User: How does a nanobody grip a site where greasy leucines lie among acidic side chains on a helix, next to a short strand? The target is a bacterial GIY-YIG nuclease family protein.

Target sequence: MTTEKRKQLKDAYRDRHPEMGVLFFRCTPTSETFLMSATDIPAKFNHLRFQLADGLCPNKRLQELWKEYGEAAFETGTVKTLKYDDPNADHTEDLELLLELCLLDDPSSQRLWK

Starting nanobody: QVQLVESGGGLVQAGDSLRLSCAASGLDIGNYDLGWFRQAPGREREFVASIEQSGTIHYGTDSVKGRFAISRDNAKNTMYLQMNSLKPEDTAVYYCAAFRFDPGGTLEVYWGQGTQVTVSS

Model: It has to cover the nonpolar surface while leaving charged and polar groups with water or a partner. Every structure and outcome here is a computed prediction, not a laboratory measurement. Numbering runs sequentially along each chain, without an antibody scheme. Each round mutates the binder's running best, and only improvements carry forward.

User: Give a verdict on H58→K: tighter, looser, or the same binding?

Model: Tighter, by prediction, so K58 is kept. In CDR2, histidine rests against target L104, whereas lysine forms a salt bridge with target D105. That charge pair may contribute, though simply replacing histidine could matter too.

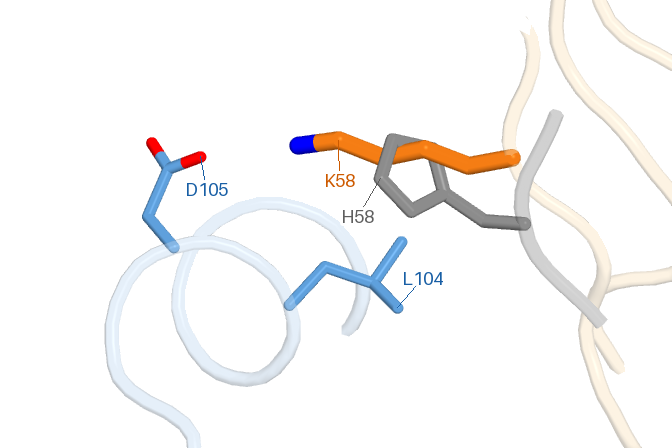
H58→K beside target L104 and D105, with the old side chain gray, the new one orange and target residues blue. Throughout, dashed lines are the polar contacts of just the one model drawn; only those that persist from model to model count as bonds in the text.

User: Where does F99→Y land relative to the running best?

Model: On par in the model, so F99 stays. Either ring at this CDR3 position covers target L97 and L101, and the added hydroxyl gains no evident partner.

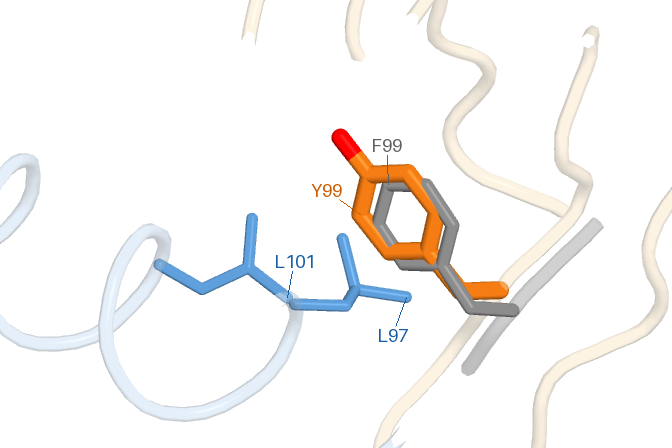
F99→Y with target L97 and L101.

User: Would you expect F101→L/L107→V to help engage the target?

Model: No, it should hinder engagement severely. In CDR3, F101 lies against target K80, L98 and L101. Binder L107 touches target L82, L97 and L98, while its backbone hydrogen-bonds to the strand at T81 and K83. The variant cannot be placed reliably. Smaller side chains may underfill the interface, but neither mutation can be blamed alone.

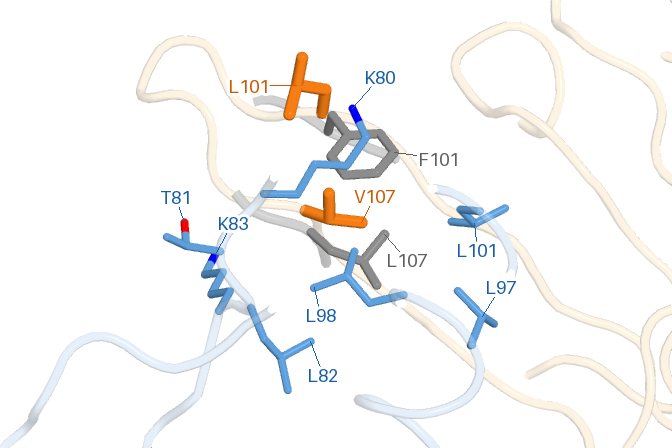
F101→L/L107→V with target K80 to K83, L97, L98 and L101.

User: Does G30→S bring stronger binding?

Model: No, predicted binding matches the running best, which keeps G30. Neither glycine nor serine makes a lasting target contact from this CDR1 position.

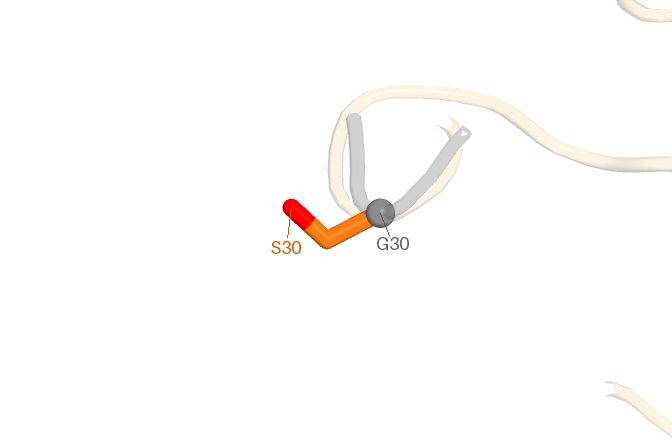
G30→S, with no target residue near enough to draw.

User: What is the verdict on T106→P/V109→F?

Model: Much looser, by prediction. In CDR3, T106 hydrogen-bonds to target T81 and touches L82 and K83, while V109 sits against target D94 and L97. No dependable binding arrangement emerges for the variant. Proline removes a hydroxyl and constrains the backbone, and phenylalanine adds bulk, so either could be responsible.

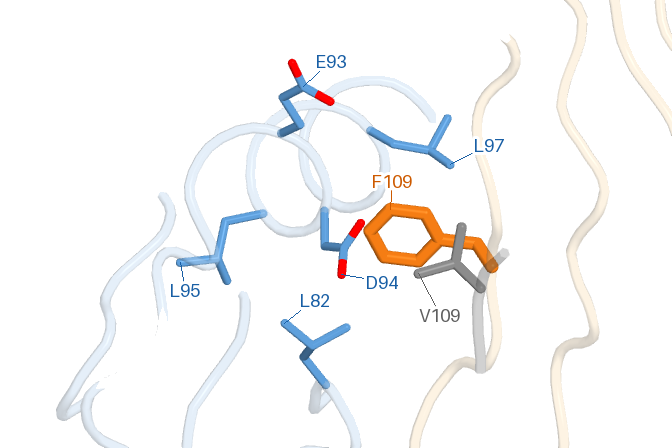
V109→F with target L82, E93, D94, L95 and L97.

User: Where does F101→R/G105→S land?

Model: Far below the running best, with no trustworthy modelled pose. Arginine puts a charge where the binder's ring meets target L98 and L101. Serine may restrict CDR3 where G105 makes a backbone hydrogen bond to target T81. This round cannot separate those possibilities.

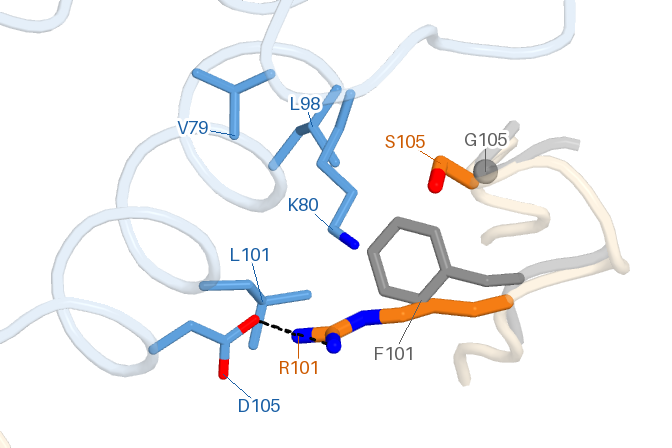
F101→R/G105→S with target V79, K80, L98, L101 and D105.

User: Should L107→D help the binder engage?

Model: No, it is expected to hinder engagement greatly. Leucine nestles among target L82, L97 and L98, while the aspartate variant has no convincing placement. Burying a carboxylate among leucines, beside an acidic helix, is probably too costly.

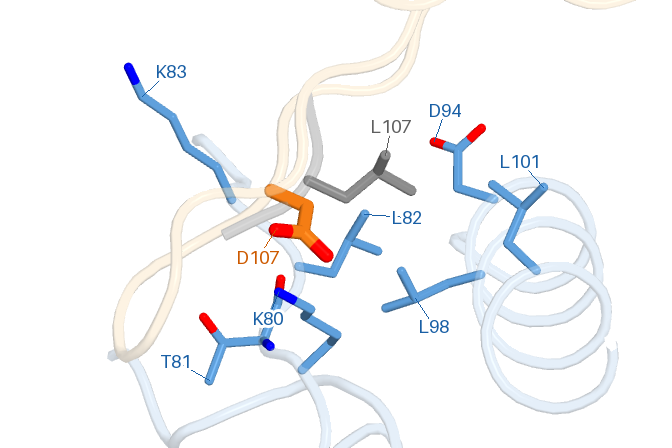
L107→D with target K80 to K83, D94, L98 and L101.

User: Does F99→Y/G105→N strengthen binding?

Model: Yes, stronger binding is predicted, and both mutations carry forward. Binder Y99 still covers target L97 and L101. Binder N105 keeps the backbone bond to target T81 and now also leans on target K80 and hydrogen-bonds to it. Since F99→Y alone makes no clear difference, asparagine probably supplies the gain.

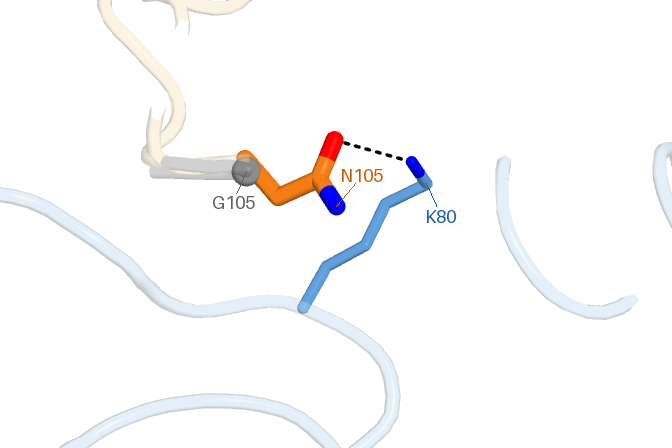
G105→N with target K80.

User: Tighter, looser or the same for F101→D/N105→D?

Model: Far looser in the prediction, with no reliable pose to inspect. The binder gives up both the ring that covers target L98 and L101 and the amide that bonds to target K80. Two carboxylates apparently cannot substitute, even near a lysine, though their separate costs are unknown.

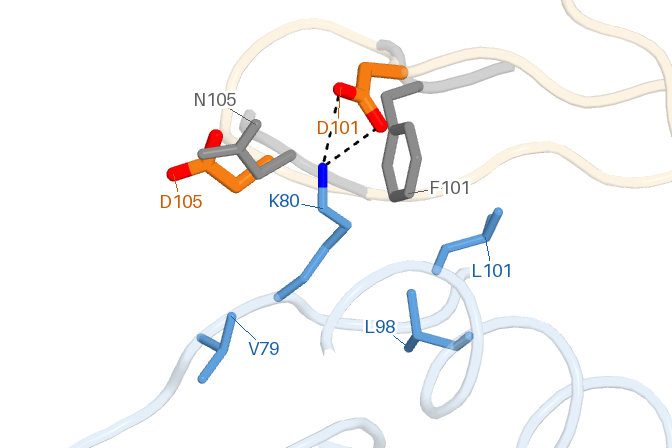
F101→D/N105→D with target V79, K80, L98 and L101.

User: How does F101→L/V109→I compare with the running best?

Model: It is predicted to fall far below. The binder's new leucine reaches target K80 but misses L98 and L101, and binder N105 loses its hydrogen bond to K80. Isoleucine keeps valine's contacts with target D94 and L97. That points toward the missing ring, without isolating it.

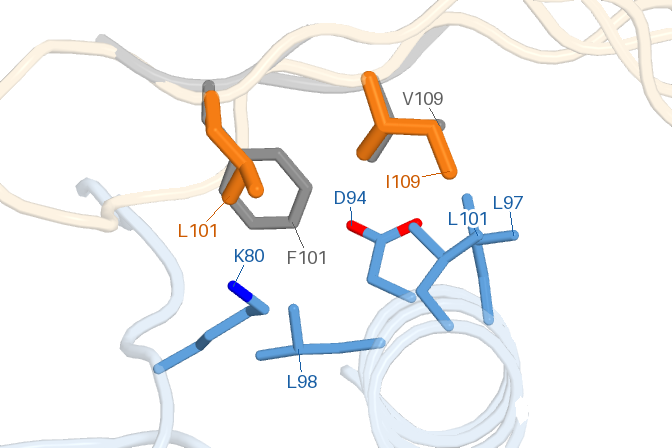
F101→L/V109→I with target K80, D94, L97, L98 and L101.

User: Would you expect Y99→Q/G104→Y to help?

Model: No, it should hinder engagement. Glutamine only grazes target L97 and L101, which tyrosine covers. In CDR3, G104 brushes target T81, while Y104 finds no consistent partner. The binder's framework also loses packing, of F47 against target E100 and L104 and of W111 against target E93. Poorer helix coverage may explain the decline, but either mutation could contribute.

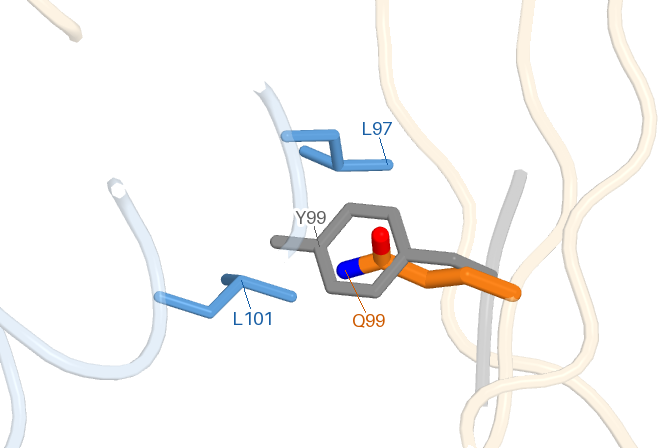
Y99→Q with target L97 and L101.

User: Does L107→M bring stronger binding?

Model: Yes, predicted binding is much stronger, and M107 joins the running best. Methionine keeps contact with target L97 and L98 and gives up L82. Its backbone bonds to both target T81 and K83, where leucine in the preceding design bonds only to T81. Binder E108 also settles against target K83. A flexible, unbranched nonpolar chain may let the loop sit better along the strand.

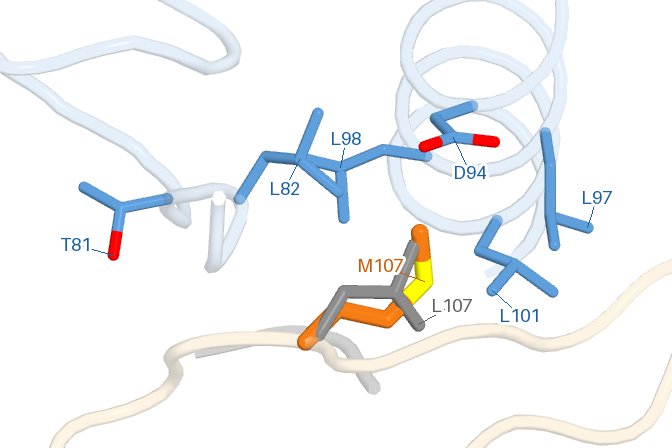
L107→M with target T81, L82, D94, L97, L98 and L101.

User: Your verdict on K58→F?

Model: About the same computed binding, so K58 stays. Phenylalanine retains contact with target L104 but lacks the salt bridge to target D105, and binder E108 slips off target K83. The bridge therefore seems dispensable, perhaps because nonpolar contact compensates.

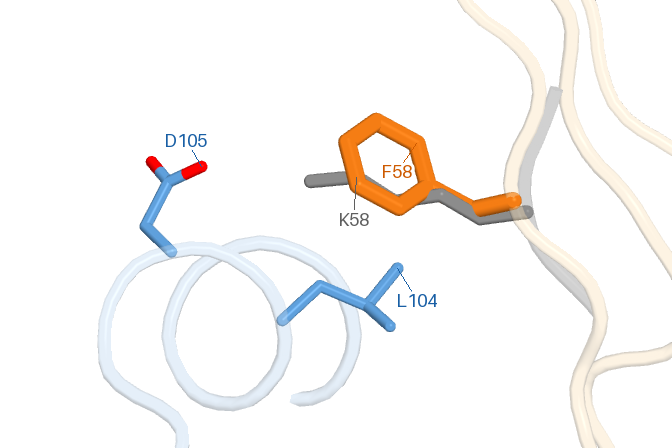
K58→F with target L104 and D105.

User: Where does Y99→R/T106→S land?

Model: Far below the running best in the model. Arginine touches target L101 but loses L97. Serine keeps the hydrogen bond to target T81 but, lacking threonine's methyl group, loses L82 and K83. Both reduce packing, so both may contribute.

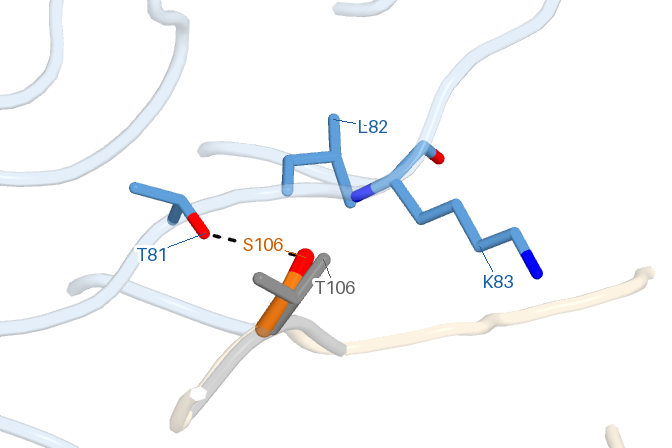
T106→S with target T81, L82 and K83.

User: Would Y99→K help engagement?

Model: No, it is predicted to hinder it. Lysine holds target L101 but loses L97. Although binder M107 gains target L82 and binder E44 no longer sits near the like-charged target E96, F47 loses target L104 and K58 loses its salt bridge. A broad ring probably spans the two leucines better than a slender charged chain does.

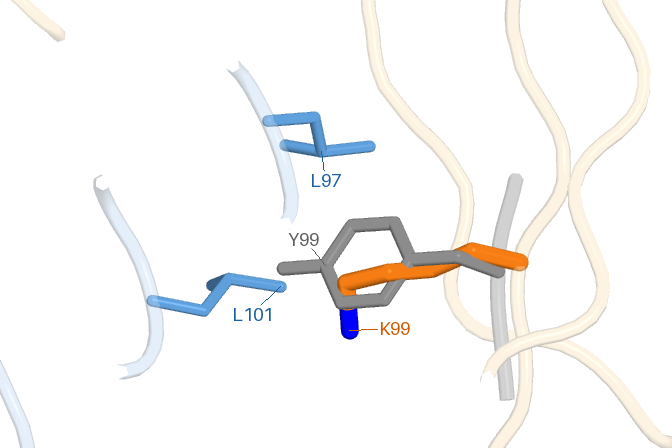
Y99→K with target L97 and L101.

User: Does M107→T strengthen binding?

Model: No, predicted binding weakens sharply. Threonine keeps both backbone bonds and adds a hydrogen bond to the backbone of target T81, yet it loses target L97 while retaining L98. Binder F101 also loses target L98 and L101, and N105 loses its bond to target K80. An extra polar bond apparently cannot repay the lost packing.

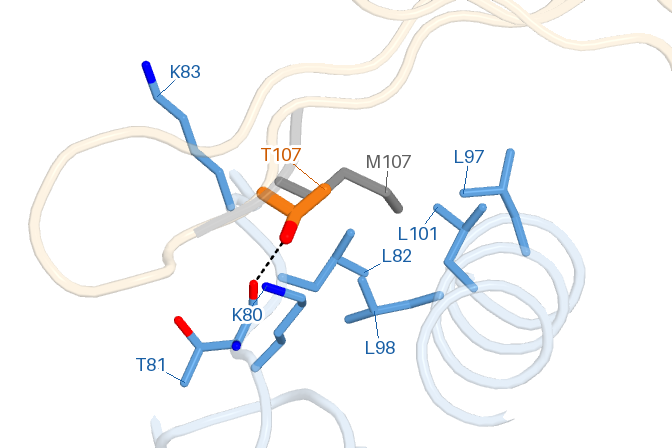
M107→T with target K80 to K83, L97, L98 and L101.

User: Which design comes out best overall?

Model: The one carrying H58→K/F99→Y/G105→N/L107→M. It is predicted to bind far better than the starting nanobody, and its interface is modelled with confidence.

Final sequence: QVQLVESGGGLVQAGDSLRLSCAASGLDIGNYDLGWFRQAPGREREFVASIEQSGTIKYGTDSVKGRFAISRDNAKNTMYLQMNSLKPEDTAVYYCAAYRFDPGNTMEVYWGQGTQVTVSS

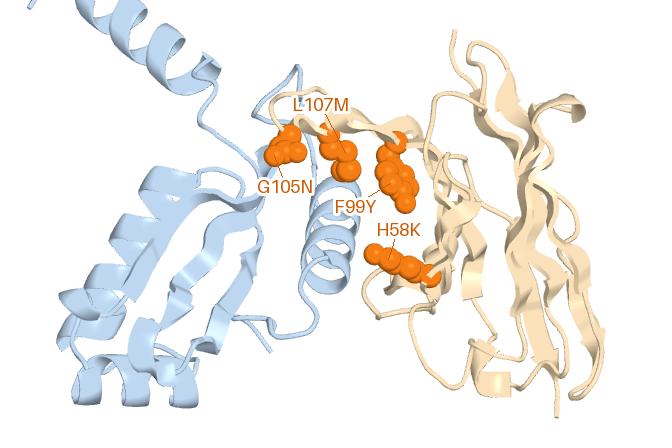
The final complex, with the target pale blue, the binder pale orange and side chains that differ from the start as orange spheres.

User: What does this target want from a binder?

Model: The predictions favor a CDR3 that covers target L97, L98 and L101 while pairing its backbone with the strand at T81 and K83. On the binder, that means phenylalanine or tyrosine at 99 and a long nonpolar chain at 107, with methionine the best tried. Asparagine suits 105, where it reaches target K80. F101, T106 and V109 look worth preserving, although they change only in paired mutations.

Around this core, binder framework residues F37, F47 and W111 cover more of the helix, and R45 pairs with target E93. Binder position 58 accepts lysine or phenylalanine, and 30 accepts glycine or serine. The predictions disfavor short polar or charged residues at 107 and designs that give up the ring at 99 or 101. Despite the acidic surroundings, they favor nonpolar coverage at the center, with charges kept to the rim.